# Fitting a nanobody to a helix and strand of an Lrp/AsnC regulator

A histidine at the end of a helix marks this site on the target, an Lrp/AsnC family transcriptional regulator from Gammaproteobacteria. An aspartate lies one turn before it, and a short loop leads onward into a β-strand. All structures and outcomes described here are computed predictions, and none comes from an experiment.

Target sequence: MGDVSLVNPELTGNKLTLLVSVEMERDRKDLYDAFKRVISQAAEVRHCYQITGNYDFMMVVTVPDIQAYESFVDRVLHTEANIRKFQTSVSLRTVKSSTEIPLSQ

Starting nanobody: QVQLVESGGGLVQPGGSLRLSCAASGFDVRSNSMYWVRQAPGKGPEWLSHMRANDGDKKYTDSVKGRFTISRDNAKNTLYLQMNSLKPDDTAVYYCVAWVLGDSHERYWGQGTQVTVSS

Co-folded model of the target and the binder:
């Protein structure tokens, strides 16, 4: 019994994906740990990486629409004590997504 | 350049009222989220009130809800905090804070204005 052809994936995947780079104000371990704890509890955040370069963190946020993103920003980012600035990029299209790691040597 | 200048602080008796102003330049107060934050001596900052960009939705922390009112005048590019029923515990430096959209969302602070509530 195959009903898979009756389900349009686009109708079940109506989500907005944001790539968010975050710059912290102070380089203090306790403030970084506090930020990580807040982010770990935020369901909208699918991934969060501490990174090198001009930003300190990069995270992938998934929300139903832009209004939900604005609420997430207000609740999670705007009042977080150590955030200096952040930059948001909207994912327009997924070009590749893979969970398998190629086996080599 | 972005600037925020607070004014209207001073000495006031318990139960009194003050109105703080935050004159903004370099961005529109209507289009950017803004906050009032206070810091008492020896304490961390307390985020008191939020005026959300565009729709102007207002939020307050419990300690000031019902006593303080955030507002803005888009024509004067100015944010306000009306403070009623002031208590000695409200003594602090009050800051205007804006999250301004440019190449990124960046947080800016004013210089602060002192409010002292004492008999």

Residues are numbered sequentially along each chain, without an antibody numbering scheme. The histidine is target His78. Each mutant is compared with the template, meaning the best design so far, which is initially the starting nanobody.

## CDR3 along the target's loop and strand

The first mutant combines D103H, H105E and E106Y in CDR3. In the template, Asp103 grazes target Gln87, His105 rests on target Phe86 and pairs with its backbone, and Glu106 lies against target Arg84 and Lys85, forming a salt bridge with the arginine. Predicted binding is reduced, and the mutant cannot be placed reliably on the target. Losing an acid beside two basic residues may contribute, although the swaps are not tested separately.

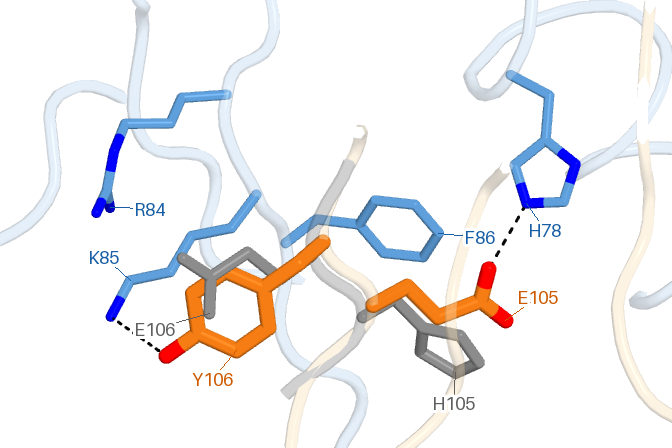
Swaps H105E and E106Y, with old side chains in gray, new ones in orange, and target His78, Arg84, Lys85 and Phe86 in blue. Only one of the repeated predictions is pictured each time, with dashes for its possible hydrogen bonds; only those that persist from model to model count as bonds in the text.

W99F, S104E and R107L come next. Binder Trp99 hydrogen-bonds to the backbone of target His78 and nestles among His78, Ile83, Arg84 and Phe86, while binder Ser104 touches target Gln87. Binder Arg107 hydrogen-bonds to the backbone of target Ala81 and Ile83, and its main chain pairs with that of Arg84. The combination is predicted to be severely damaging. No dependable pose emerges, perhaps partly because phenylalanine and leucine side chains cannot donate hydrogen bonds.

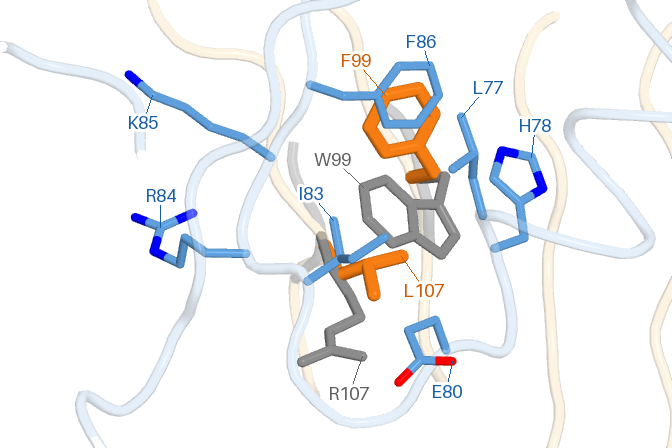
W99F and R107L, overlaid on the template's pose, near target His78, Ile83, Arg84 and Phe86.

R107Q alone shortens and neutralizes the side chain that reaches the target's backbone at Ala81 and Ile83. Predicted binding falls sharply, and the bound position becomes uncertain. Glutamine can also donate hydrogen bonds, so the contacts do not readily explain the loss.

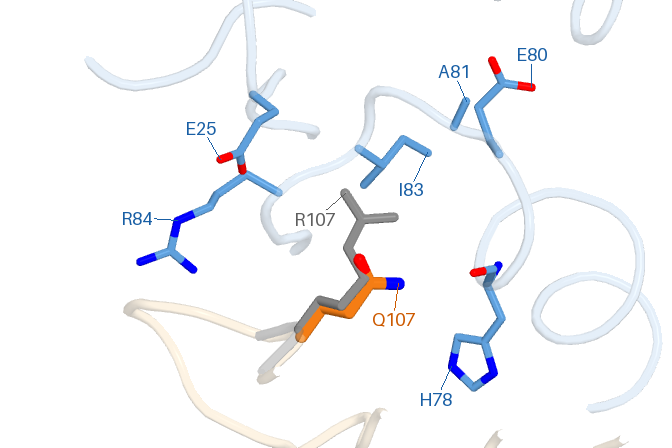
R107Q, overlaid on the template's pose, near target Glu80, Ala81, Ile83 and Arg84.

W99T replaces the indole lying between target His78 and Phe86 with a small, branched side chain. This swap is predicted to be highly damaging and leaves no trustworthy pose. Threonine is probably too small to span helix and strand as tryptophan does.

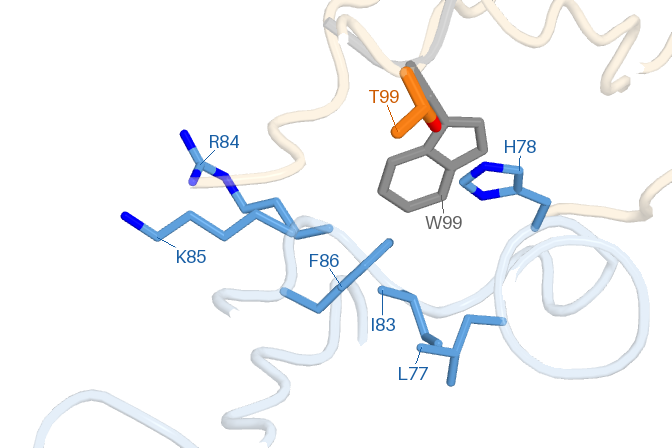
W99T among target Leu77, His78, Ile83, Arg84 and Phe86.

## CDR1 and CDR2 against the helix

Still on the starting template, S33R changes a CDR1 serine that only brushes target Asp74 and His78. Predicted binding is greatly reduced, with no well-defined complex. An arginine near an aspartate looks complementary, but there may be too little room for so long a side chain.

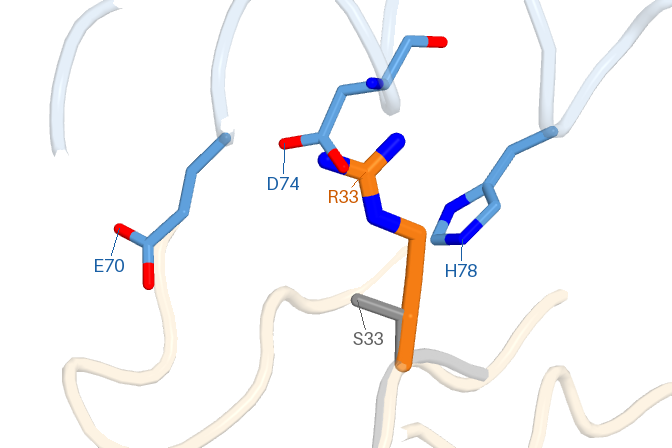
S33R, overlaid on the template's pose, beside target Glu70, Asp74 and His78.

The next mutant pairs R52Y with S104Y. Arg52, in CDR2, forms a salt bridge with target Asp74, and Ser104 sits against target Gln87. Together the swaps are predicted to be very damaging, and the nanobody's placement is unresolved. Lost charge pairing, added bulk or both could be responsible.

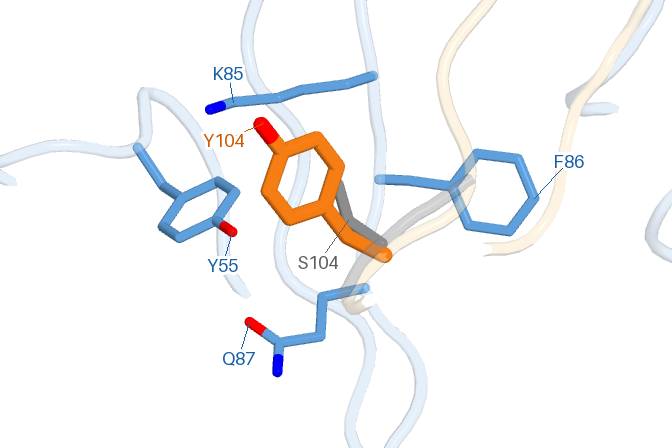
S104Y beside target Tyr55, Lys85, Phe86 and Gln87.

R52S changes only the arginine paired with target Asp74. Predicted binding is reduced. Ser52 makes no lasting contact, and binder His50 also loses its packing against Asp74, which suggests that the salt bridge helps hold CDR2 against the helix.

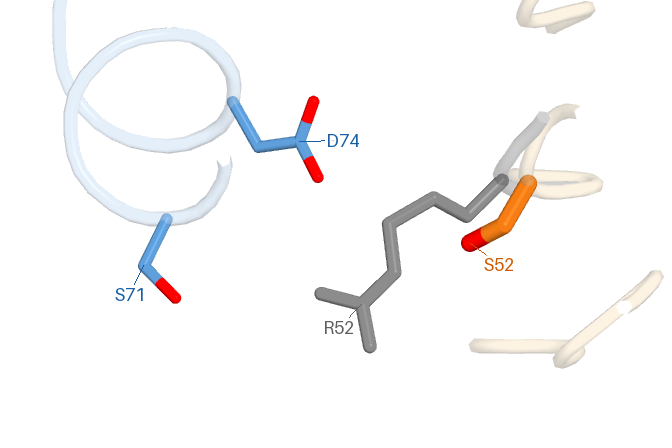
R52S near target Ser71 and Asp74.

In CDR1, Y35S replaces a tyrosine that both lies against target His78 and hydrogen-bonds to it. The swap is predicted to be damaging. Ser35 has no stable contact, and its neighbors rearrange: binder Ser33 settles on His78, and both Ser33 and His50 hydrogen-bond to target Asp74, while the His50 packing and the Arg52 salt bridge disappear. The new contacts apparently do not make up for those lost.

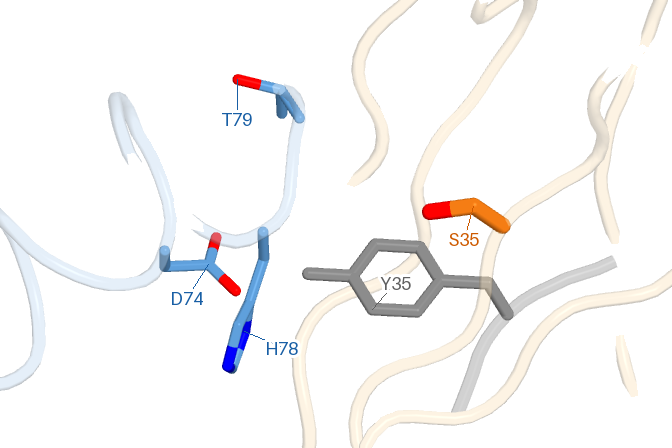
Y35S beside target Asp74, His78 and Thr79.

## The CDR3 turn beside target Phe86 and Gln87

D103I and S104E alter adjacent binder residues at target Gln87, which the aspartate skims and the serine leans on. Predicted binding declines. Ile103 remains marginal, whereas Glu104 contacts target Tyr55, Lys85 and Gln87, with a hydrogen bond to the tyrosine and a salt bridge to the lysine. These seemingly favorable contacts do not account for the outcome.

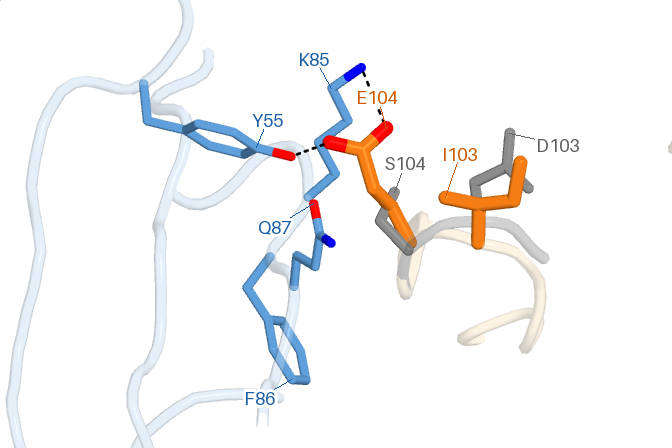
S104E and D103I near target Tyr55, Lys85, Phe86 and Gln87.

S104F puts an aromatic ring in place of the serine next to target Gln87. The change is predicted to be damaging, even though Phe104 spreads across target Tyr55, Lys85 and Gln87. One possibility is that a large side chain here hinders the close approach of the neighboring backbones.

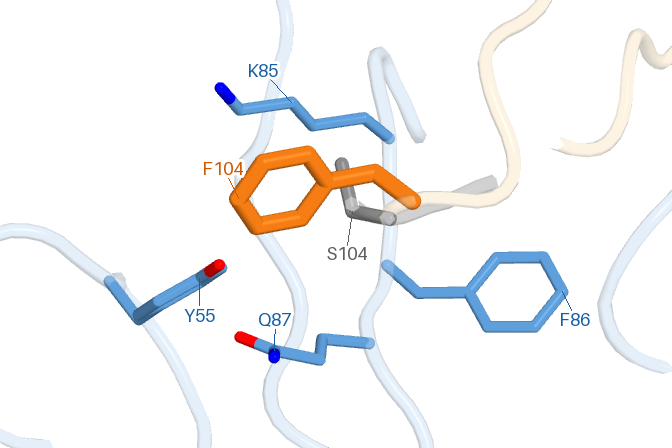
S104F with target Tyr55, Lys85, Phe86 and Gln87.

D103K reverses the charge of a residue in glancing contact with target Gln87. The result is reduced predicted binding. Lys103 is equally peripheral, but the salt bridge between binder Arg52 and target Asp74 is lost, so the effect may be indirect, through loop shape or docking angle.

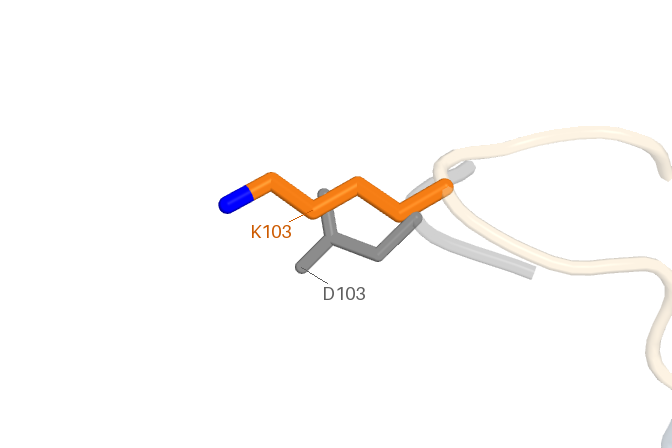
D103K, with no target residue near enough to be drawn.

S104A removes just the hydroxyl from the serine against target Gln87. Predicted binding is improved, and this mutant becomes the template. Ala104 keeps the same contact. A small nonpolar group plausibly fits here without crowding and without the cost of stripping water from a hydroxyl.

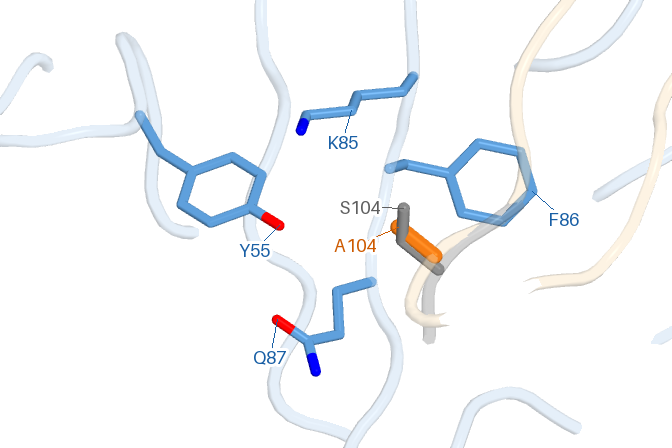
S104A beside target Tyr55, Lys85, Phe86 and Gln87.

On the Ala104 template, R30G and H105T are made together. Arg30 in CDR1 has no consistent target contact, while His105 meets target Phe86 through packing and backbone pairing. The pair is predicted to be advantageous, and both swaps are carried forward. Gly30 stays out of contact, and Thr105 preserves the histidine's interactions. Threonine's preference for β-strands may steady the pairing, but neither swap can be credited alone.

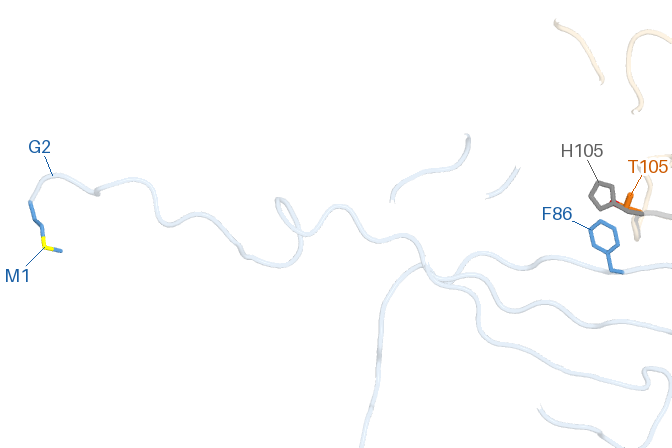
H105T near target Met1, Gly2 and Phe86.

A104S and T105H restore the original residues facing target Gln87 and Phe86 while retaining Gly30. Predicted binding is strongly reduced, so the template stands. Ser104 and His105 touch the same partners as the residues they replace. Alanine and threonine therefore matter as a pair, possibly through fit or backbone preference.

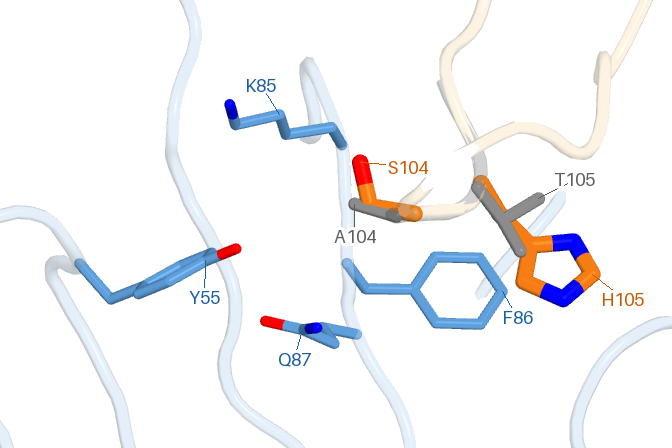
A104S and T105H with target Tyr55, Lys85, Phe86 and Gln87.

## Around target His78 and the adjoining loop

R52N, W99A and R107P span the site. In the template, Arg52 pairs with target Asp74 and Trp99 lies between target His78 and the strand. Arg107 bonds to the target's backbone at Ala81, Ile83, Arg84 and now also Glu80. The mutant is predicted to be severely damaging and yields no credible pose. Likely contributors are the missing charge, the missing indole and proline's lack of a backbone NH.

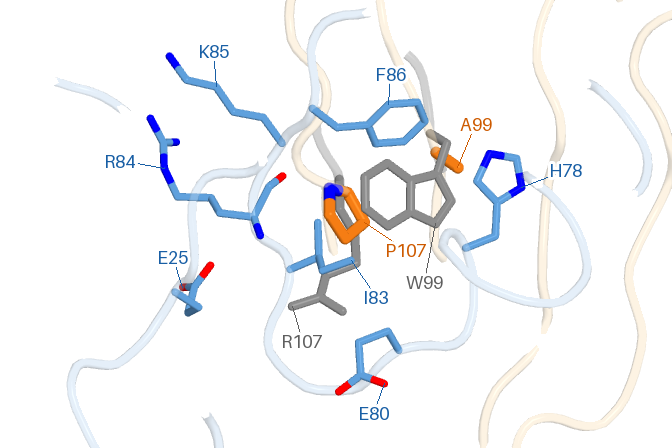
R107P and W99A, overlaid on the template's pose, near target His78, Glu80, Ile83, Arg84 and Phe86.

S33V, Y35T and H50Y remodel the surface facing the helix, where Ser33 lightly meets target Asp74 and His78, Tyr35 holds His78, and His50 rests on Asp74. Predicted binding is reduced. Val33 now touches His78, and Tyr50 both contacts and hydrogen-bonds to Asp74, but Thr35 has no steady partner and binder Trp99 loses target Arg84. As with Y35S, gains nearby seem unable to replace the tyrosine at position 35.

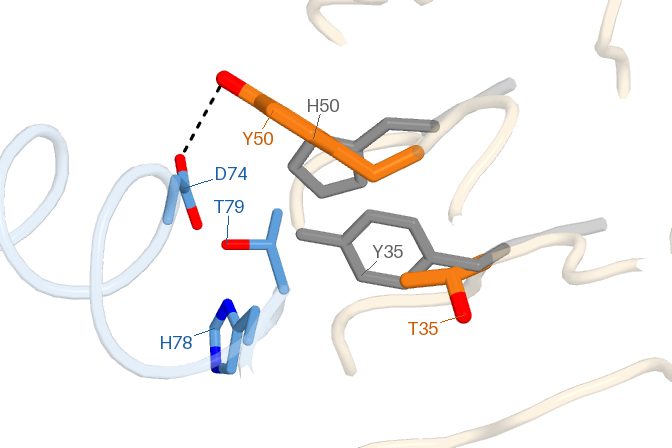
Y35T and H50Y beside target Asp74, His78 and Thr79.

Another mutant combines K58T, L101Y and R107Q. Neither Lys58 in CDR2 nor Leu101 in CDR3 has a persistent target contact, whereas Arg107 bonds to the target's backbone at Glu80, Ala81, Ile83 and Arg84. Predicted binding is improved, and all three swaps are kept. Gln107 retains those bonds and lies against target Ala81, as the binder's framework residues Trp47 and Trp109 now do. Tyr101 grazes target His78, Thr58 stays clear, and Trp99 loses its contact with target Arg84. Closer packing around Ala81 may explain the gain. Since R107Q alone is predicted to be very damaging in the starting design, its effect appears to depend on the accompanying or earlier swaps.

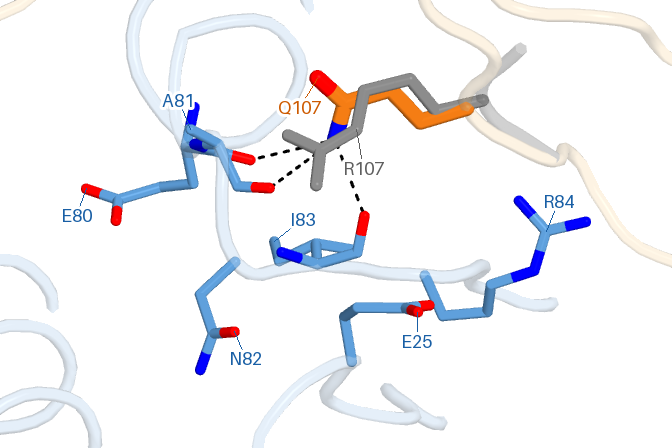
R107Q among target Glu80, Ala81, Asn82, Ile83 and Arg84.

## The interface as a whole

This last mutant is the best design overall, with predicted binding greatly improved over the start. It carries R30G, K58T, L101Y, S104A, H105T and R107Q.

Final nanobody: QVQLVESGGGLVQPGGSLRLSCAASGFDVGSNSMYWVRQAPGKGPEWLSHMRANDGDTKYTDSVKGRFTISRDNAKNTLYLQMNSLKPDDTAVYYCVAWVYGDATEQYWGQGTQVTVSS

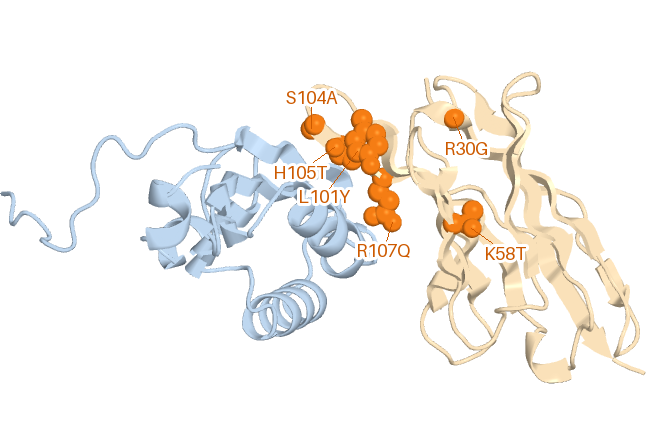
The final complex, with the target in pale blue, the binder in pale orange, and side chains that differ from the start as orange spheres.

At the helix, the predictions favor large aromatics that can also hydrogen-bond. Binder Tyr35 engages target His78, while Trp99 and framework Trp47 bond to its backbone, with Trp99 extending to target Ile83 and Phe86. A positive charge is favored at binder position 52, where arginine pairs with target Glu70 and Asp74 in the final model, and His50 lies against Asp74.

Along the strand and loop, the predictions favor backbone pairing from binder positions 105 and 107 to target Phe86 and Arg84. Compact Ala104 and Thr105 suit this stretch, with Ala104 and Glu106 ending up against target Lys85 and Asp103 bonding through its backbone to target Gln87. Position 107 appears to need a hydrogen-bond donor for the loop's backbone, either arginine or, in the final context, glutamine, which joins Trp47 and Trp109 around target Ala81.

The predictions disfavor shrinking binder Tyr35 or Trp99, removing Arg52, placing arginine at 33 or lysine at 103, and enlarging residue 104, even when the larger side chain adds contacts.